Side-chain changes in a minibinder against a putative pterin-4-alpha-carbinolamine dehydratase

The target was a putative bacterial pterin-4-alpha-carbinolamine dehydratase.

Target sequence: MSELKEKHCTPCKKETTPLNAEEIKHFKKKINEDWKVVDDKKIRKSFSVKDFNAAIAFAQKIAVLADEEDHHPDLGVHYGSVEVEISTHNIGGLSPNDFILAAKIDAI

Starting binder sequence: QRDVILKIDDVIVRLVLNDKNRVMLRFIFDDDDTAEVFFNRDKDEPLDFKFINGDDSEADAEVEDGRAYVYVRIGDFERNVDIDLDEFSFTIN

Computed backbone of the complex, before any changes:
């Protein structure tokens, strides 16, 4: 059985209905417990790093993954931390892609 | 909107009718593979199928006056879904 981090993001149809709470619960179990679900529309996690150079370096690794998957998070880069927020904008909520990307980021 | 979800043999199956008369049938497998079938209640529109993380798949849908018959094959998972679009319920065989 393949792990979520080994899957790849695929484009969502604009008509795709976002994941509901039960579907989100299914995928949430497959990513790090520190990810928080916000209004059933996005997921958010803060990653602690040593300093600002480390924060930039971590953000660059995320950027490589995001470009490979063609699915991009919002990042807040700070001294000692990177805040990551993921959603599927064209459907106005969460899709399996958001959890796939989260799992890949967890594995950095 | 009509939105029904159930679990059959460790597969989460969700049927949704949106406000544009589009029907979505979504399968979420235990290994997190996901498939979606889209069609319109009006039988003149073509089926649209999307499978996330697989290329051994196919789907077909036929709409007949208030009912939809959806065939789905995703690897070894092969099912027929019989949908009552008036009652908004379904069975899987």
């Amino acid at each position: 059985m393949s792990e979520l981090k080994e899957k790849h993001c695929t484009p969502c149809k604009k008509e795709t209905t976002p994941l509901n709470a039960e579907e989100i619960k299914h995928f949430k179990k497959k990513i790090n417990e520190d990810w928080k679900v916000v209004d059933d529309k996005k997921i958010r996690k803060s990653f602690s790093v040593k300093d600002f150079n480390a924060a930039i370096a971590f953000a660059q690794k995320i950027a490589v993954l995001a470009d490979e998957e063609d699915h991009h998070p919002d990042l807040g880069v700070h001294y000692g931390s990177v805040e990551v927020e993921i959603s599927t904008h064209n459907i106005g909520g969460l899709s399996p892609n958001d959890f796939i990307l989260a799992a890949k980021i967890d594995a950095i | 909107q009509r939105d029904v979800i159930l679990k059959i043999d460790d597969v989460i199956v969700r049927l949704v009718l949106n406000d544009k008369n589009r029907v979505m049938l979504r399968f979420i497998f235990d290994d997190d593979d996901t498939a979606e079938v889209f069609f319109n209640r009006d039988k003149d529109e073509p089926l649209d199928f999307k499978f996330i993380n697989g290329d051994d798949s196919e789907a077909d849908a036929e709409v007949e006056d208030g009912r939809a018959y959806v065939y789905v094959r995703i690897g070894d998972f092969e099912r027929n879904v019989d949908i009552d679009l008036d009652e908004f319920s379904f069975t899987i065989n």

All structures and binding effects described here were inferred by computation, and none was measured.

1. The first variant combined R14V, E36I, F38H and N53T and was predicted to bind far worse than the starting design, which remained the parent sequence. In the parent, R14 on binder strand 2 formed a salt bridge with target E23 and a hydrogen bond to the backbone of target P18. Valine's side chain can do neither, and isoleucine cannot replace the hydrogen bond from binder E36 to target T16. The variant could not be placed reliably on the target, so these explanations were only inferences.

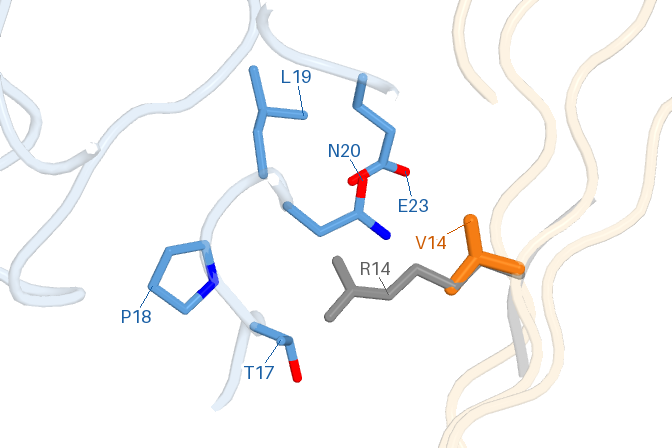
R14V is shown with the old side chain in gray, the new one in orange, and target residues including P18, N20 and E23 in blue. These views use one predicted model apiece and draw its polar contacts as dashes; the text goes by what most predictions agree on, which may be fewer bonds.

2. With R14M, V16I, D30T and N53S, predicted binding was greatly reduced. Methionine still lay against target N20 and E23 but lacked arginine's salt bridge and hydrogen bond. Binder positions 30 and 53 also lost their hydrogen bonds to target K30 and H8, respectively. New packing between binder I16 and target T17 apparently did not make up for these polar losses.

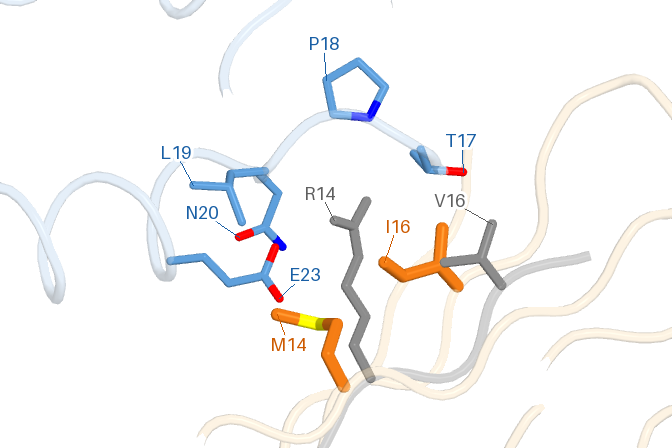
R14M and V16I are shown with target T17, P18, N20 and E23.

3. The pair R26Y and D33Y was strongly disfavored by the calculation. R26 on binder strand 3 had paired with target E23, and D33 on strand 4 with target K7. No dependable binding arrangement emerged, plausibly because two bulky neutral rings had replaced the complementary charges.

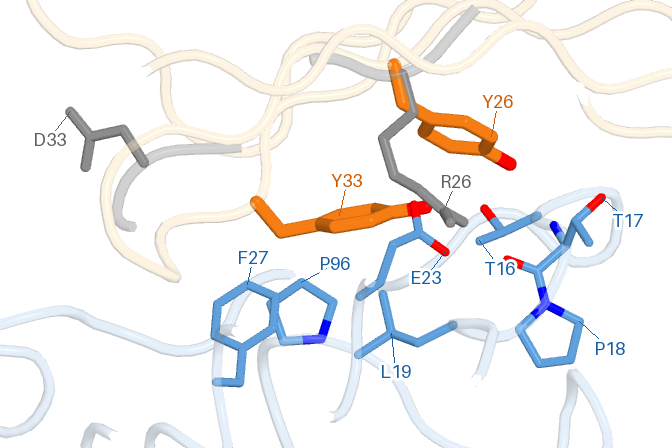
R26Y and D33Y are superimposed on the parent's pose beside target T17, E23, F27 and P96.

4. A variant carrying M24T and D32Q was predicted to bind more weakly. On binder strand 4, glutamine preserved the hydrogen bond to target H26 but, being neutral, gave up the salt bridge with target K30. The shorter threonine on strand 3 only grazed target T17, where methionine had packed. Either loss could have contributed.

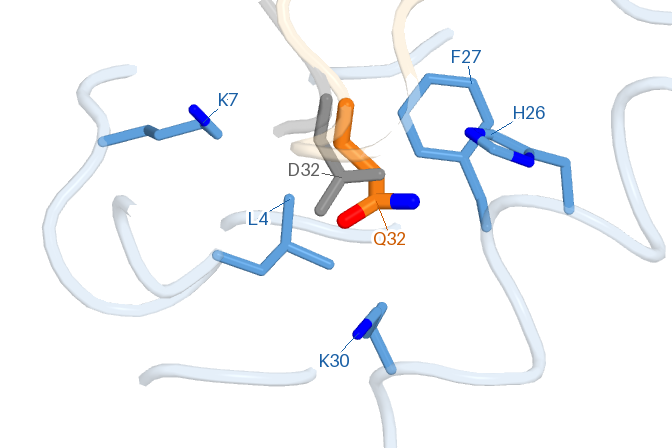
D32Q is shown among target L4, K7, H26, F27 and K30.

5. After L6K and K50V, predicted binding was improved, and this variant became the parent sequence. On binder strand 5, position 50 exchanged a hydrogen bond to the backbone of target P11 for packing against target K13, whose long hydrocarbon stem may suit a compact nonpolar neighbor. Binder position 6 made no consistent target contact in either form, although an indirect contribution could not be excluded.

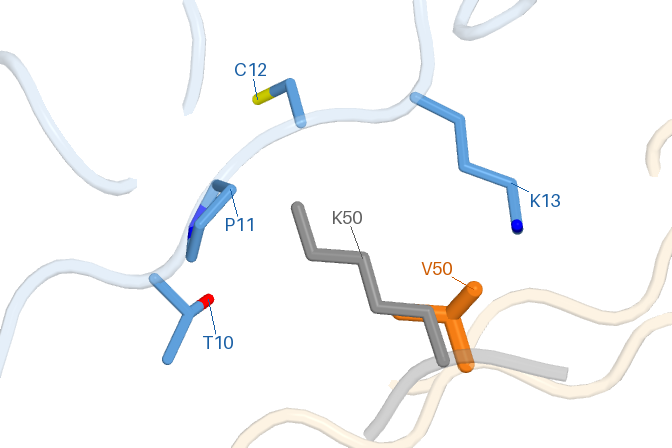
K50V is shown beside target T10, P11, C12 and K13.

6. Introducing R26N and D32L gave a variant predicted to bind far more weakly. Asparagine scarcely reached target E23 and lost the hydrogen bond to the backbone of target T17. Leucine still packed against target L4, F27 and K30, but without aspartate's salt bridge or its hydrogen bond to target H26. Packing alone seemed a poor substitute for these polar interactions.

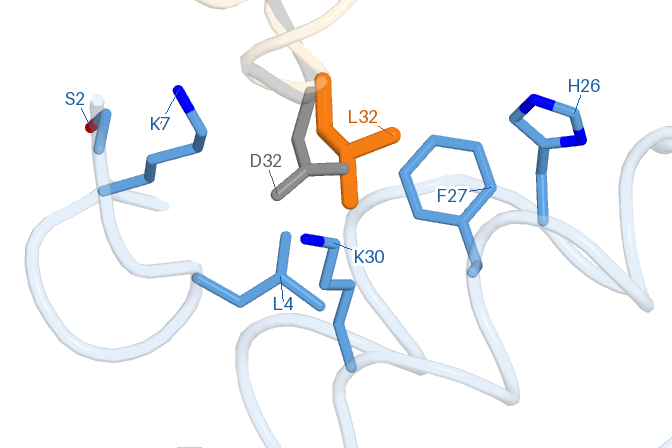
D32L is shown with target L4, K7, H26, F27 and K30.

7. The combination of N18Q, D31N, R41Y and F77R was predicted to bind better and became the parent sequence. Glutamine, one methylene longer than asparagine, reached from binder strand 2 to form hydrogen bonds with target T17 and the backbone of target E15. Binder F49, F51 and N53 gained packing against the same target loop, while binder position 31 lost its backbone hydrogen bond to target K7. Binder Y41 and R77 had no persistent target contacts. The glutamine's bonds offered a plausible explanation, but no change was tested alone.

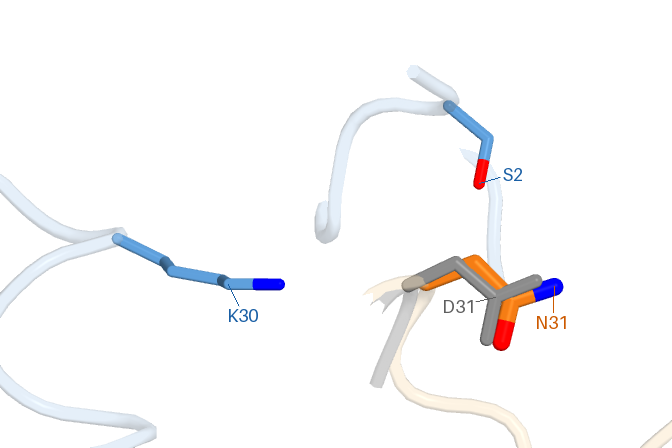
D31N is shown with target S2 and K30.

8. Together, I5F, R26N, D30S and D33Y were far inferior by the score. The variant had no reliable placement from which to read contacts. It lacked the charges that had paired with target E23 and K7, as had variant 3, and the larger ring on binder strand 1 may also have crowded target E22 and E23.

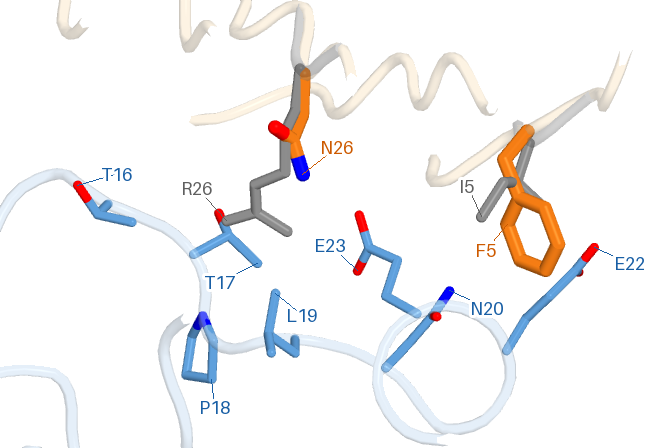
R26N and I5F are overlaid on the parent's pose near target T17, E22 and E23.

9. Predicted binding was sharply reduced by I28R and T34R. I28 on binder strand 3 had rested against E23, H26 and F27 of the target helix, with binder T34 lightly touching target F27 and P96. Two long, charged side chains probably suited this partly nonpolar patch poorly, though the modelled complex was too uncertain to confirm it.

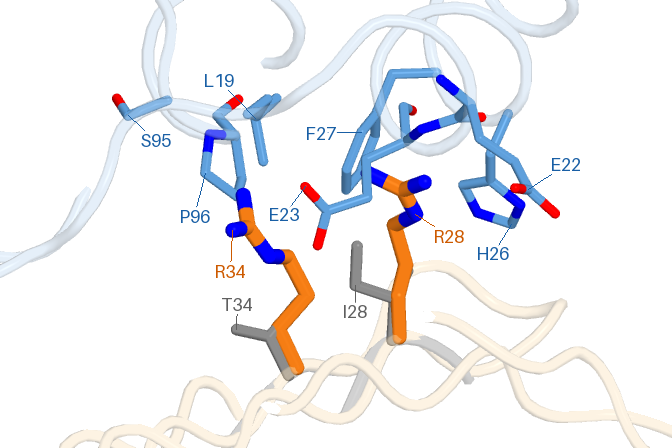
I28R and T34R are placed on the parent's pose with target E23, H26, F27 and P96.

10. The variant with I5S and R14N was predicted to bind much worse. Both changes shortened binder side chains that had met target E23, and no trustworthy arrangement was found. Serine presumably offered less packing surface, while asparagine lacked the charge and reach with which arginine had linked the target's helix and preceding loop.

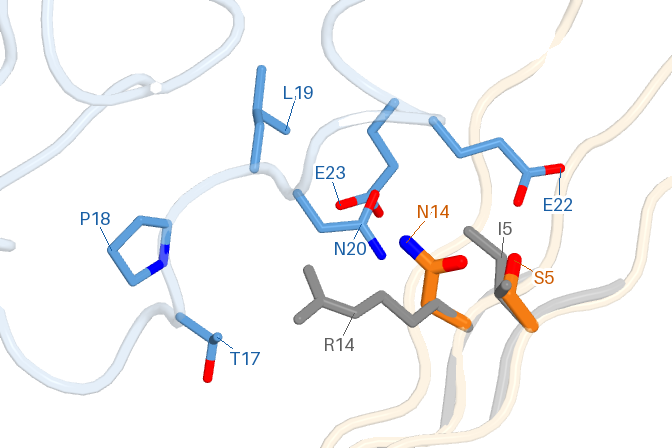
R14N and I5S are overlaid on the parent's pose beside target P18, N20, E22 and E23.

11. The calculation strongly disfavored R14Q with F51W. The binder adopted a different position, in which its Q14 had no lasting target contact and its W51 lay against target K7, P96 and I100, whereas phenylalanine had met target K13. The shift could have reflected the missing arginine, the larger ring on strand 5, or both.

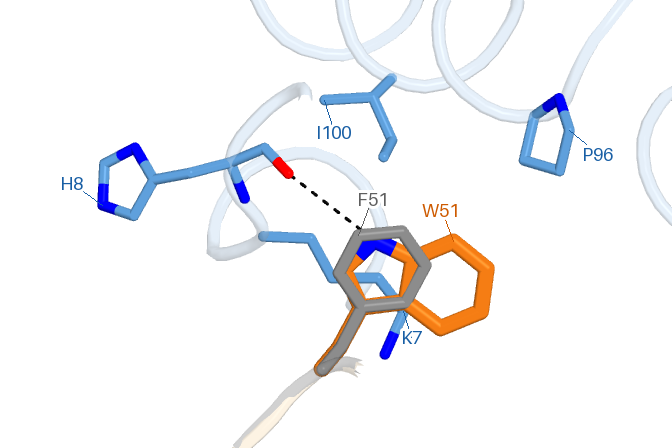
F51W is shown with target K7, H8, P96 and I100, with the parent binder laid onto the variant's pose.

12. With I5Q and the reversion N31D, the binder was predicted to bind more weakly. Glutamine replaced nonpolar packing with hydrogen bonds to target N20 and E22, and binder D31 recovered its backbone bond to target K7. However, binder N53 lost its contacts with target H8 and T10. Exposed hydrogen bonds compete with water, so the new ones may have been worth less than the contacts surrendered.

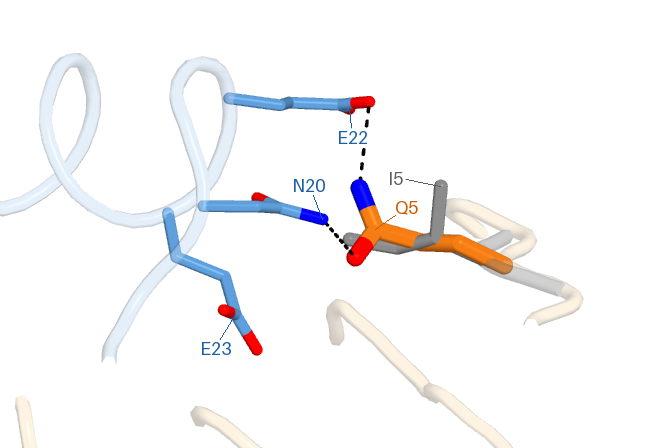
I5Q is shown beside target N20, E22 and E23.

13. A variant bearing V16A, M24V, R26P and D30G was far inferior by the score. The smaller residues largely withdrew from the target, losing the salt bridge to its E23 and hydrogen bonds to its T17 and K30. Proline also lacks a backbone amide hydrogen and may have disturbed the pairing of binder strand 3.

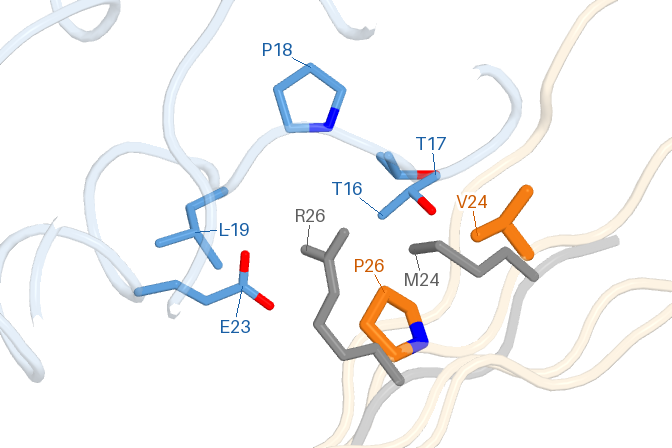
R26P and M24V are shown with target T16, T17, P18 and E23.

14. When R14N was combined with D19N, predicted binding was greatly reduced. No credible complex was obtained. Because binder D19 had made no regular contact with the target, loss of the arginine was the likelier cause, although an indirect effect of D19N remained possible.

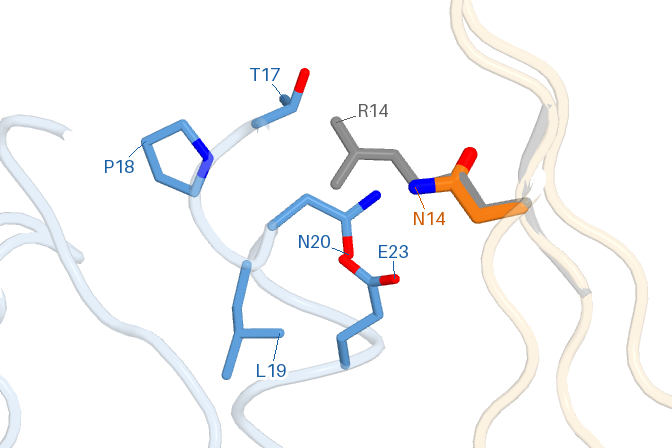
R14N is superimposed on the parent's pose with target P18, N20 and E23.

15. The set I5Q, Q18R, F38L and L85F was disfavored by the calculation. Binder R18 bonded to the backbone of target E15 and T16 but no longer to target T17. On strand 4, leucine met target K13 instead of covering target E15 and T16, and binder R22 and F49 also lost their packing on target E15. Thinner coverage of this loop may have mattered, as may I5Q, shared with variant 12. Binder position 85 stayed out of the interface.

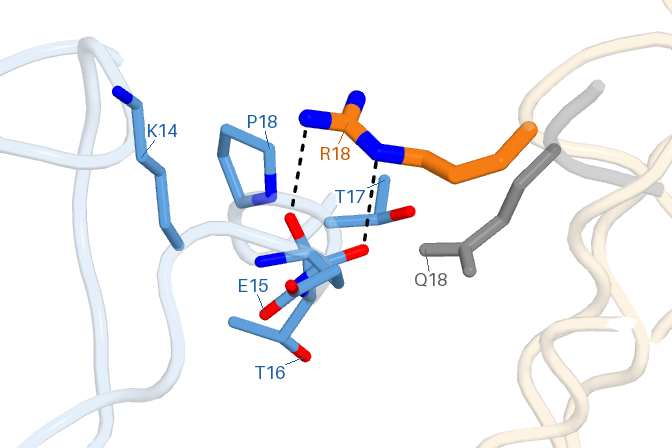
Q18R is shown beside target E15, T16 and T17.

16. Pairing R14N with N53G produced a variant predicted to bind far more weakly. Besides removing the arginine, it deleted a strand 5 side chain that had bonded to the backbone of target H8 and packed against target T10. Its position on the target was unresolved, and since other R14N variants fared similarly, the cost of glycine could not be judged.

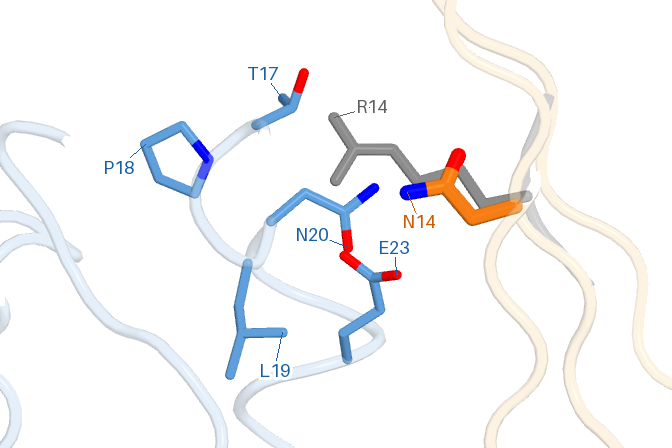
R14N is laid onto the parent's pose near target T17, P18, N20 and E23.

17. The changes I5H, I12H, R26H and F38S left predicted binding much reduced. In the parent, the two isoleucines had packed along the target helix at E22, E23 and H26, and the phenylalanine against target E15 and T16. The variant had no well-defined placement. More polar residues probably weakened this packing, and histidine, shorter and mostly neutral, was unlikely to reproduce arginine's salt bridge.

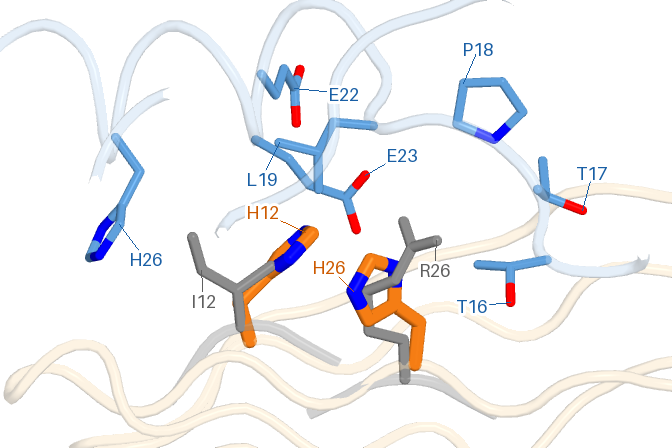
R26H and I12H are shown with target T17, E22, E23 and H26.

18. A variant with I5V, R14M, F29L and F38I was predicted to bind far worse. As in variant 2, methionine kept the packing against target N20 and E23 without arginine's polar bonds, again suggesting that length alone was insufficient. The other three replacements each reduced contact, and binder Q18 lost its bond to the backbone of target E15.

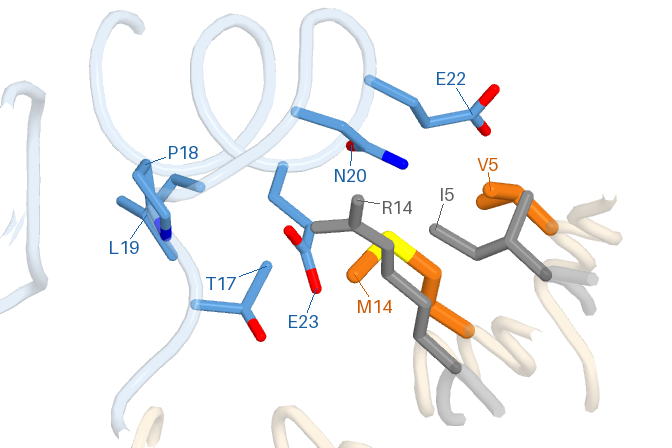
R14M and I5V are shown beside target P18, N20, E22 and E23.

19. The combination of R14Y and D30H was strongly disfavored by the calculation. Tyrosine can donate a hydrogen bond but offers no positive charge to target E23, and histidine may have altered the binder loop whose backbone had bonded to target K30. Without a reliable model of the complex, both explanations remained tentative.

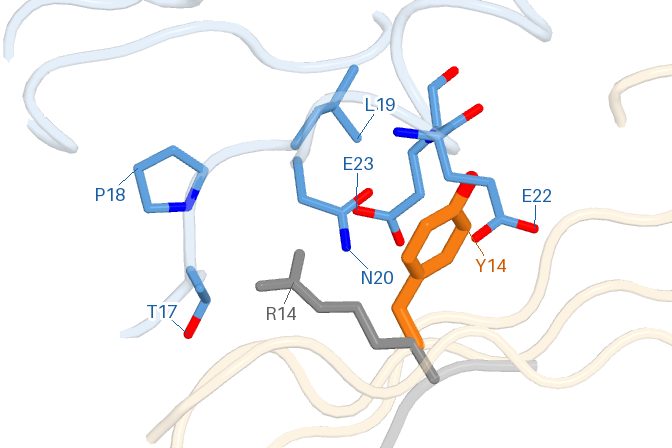
R14Y is overlaid on the parent's pose with target P18, N20, E22 and E23.

The best design overall was variant 7, which carried L6K, N18Q, D31N, R41Y, K50V and F77R. It was predicted to bind better than the starting design, and its interface was modelled with confidence.

Final binder sequence: QRDVIKKIDDVIVRLVLQDKNRVMLRFIFDNDDTAEVFFNYDKDEPLDFVFINGDDSEADAEVEDGRAYVYVRIGDRERNVDIDLDEFSFTIN

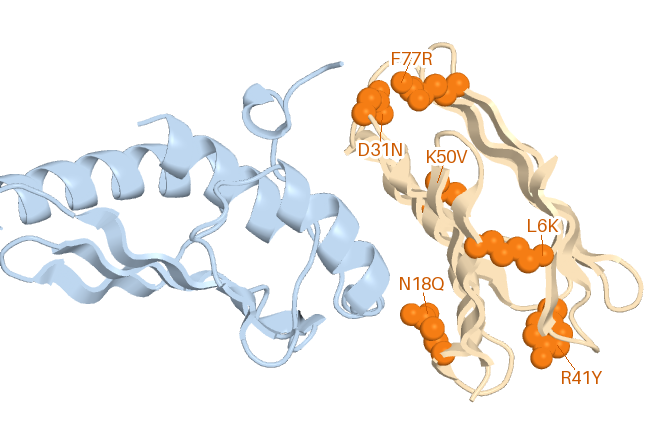
The final complex is shown with the target in pale blue, the binder in pale orange, and side chains that differ from the start as orange spheres.

The predictions favored a binder with arginines at positions 14 and 26, each pairing with target E23 while bonding to the backbone of the adjacent target loop. Every variant lacking either was predicted to bind far worse, although each also carried other changes. The favored designs also kept binder D32 and D33 opposite target K30 and K7, and nonpolar binder I5, I12 and I28 along the target helix.

Along the target loop from H8 to T17, the calculation favored a combination of hydrogen bonds from binder Q18, E36 and N53 with nonpolar packing from binder M24, F38, F49 and F51, and the compact V50 was retained beside them. The predictions argued against neutralizing the salt bridges, shrinking the packing residues or making them polar, and placing arginines against the patch around target F27.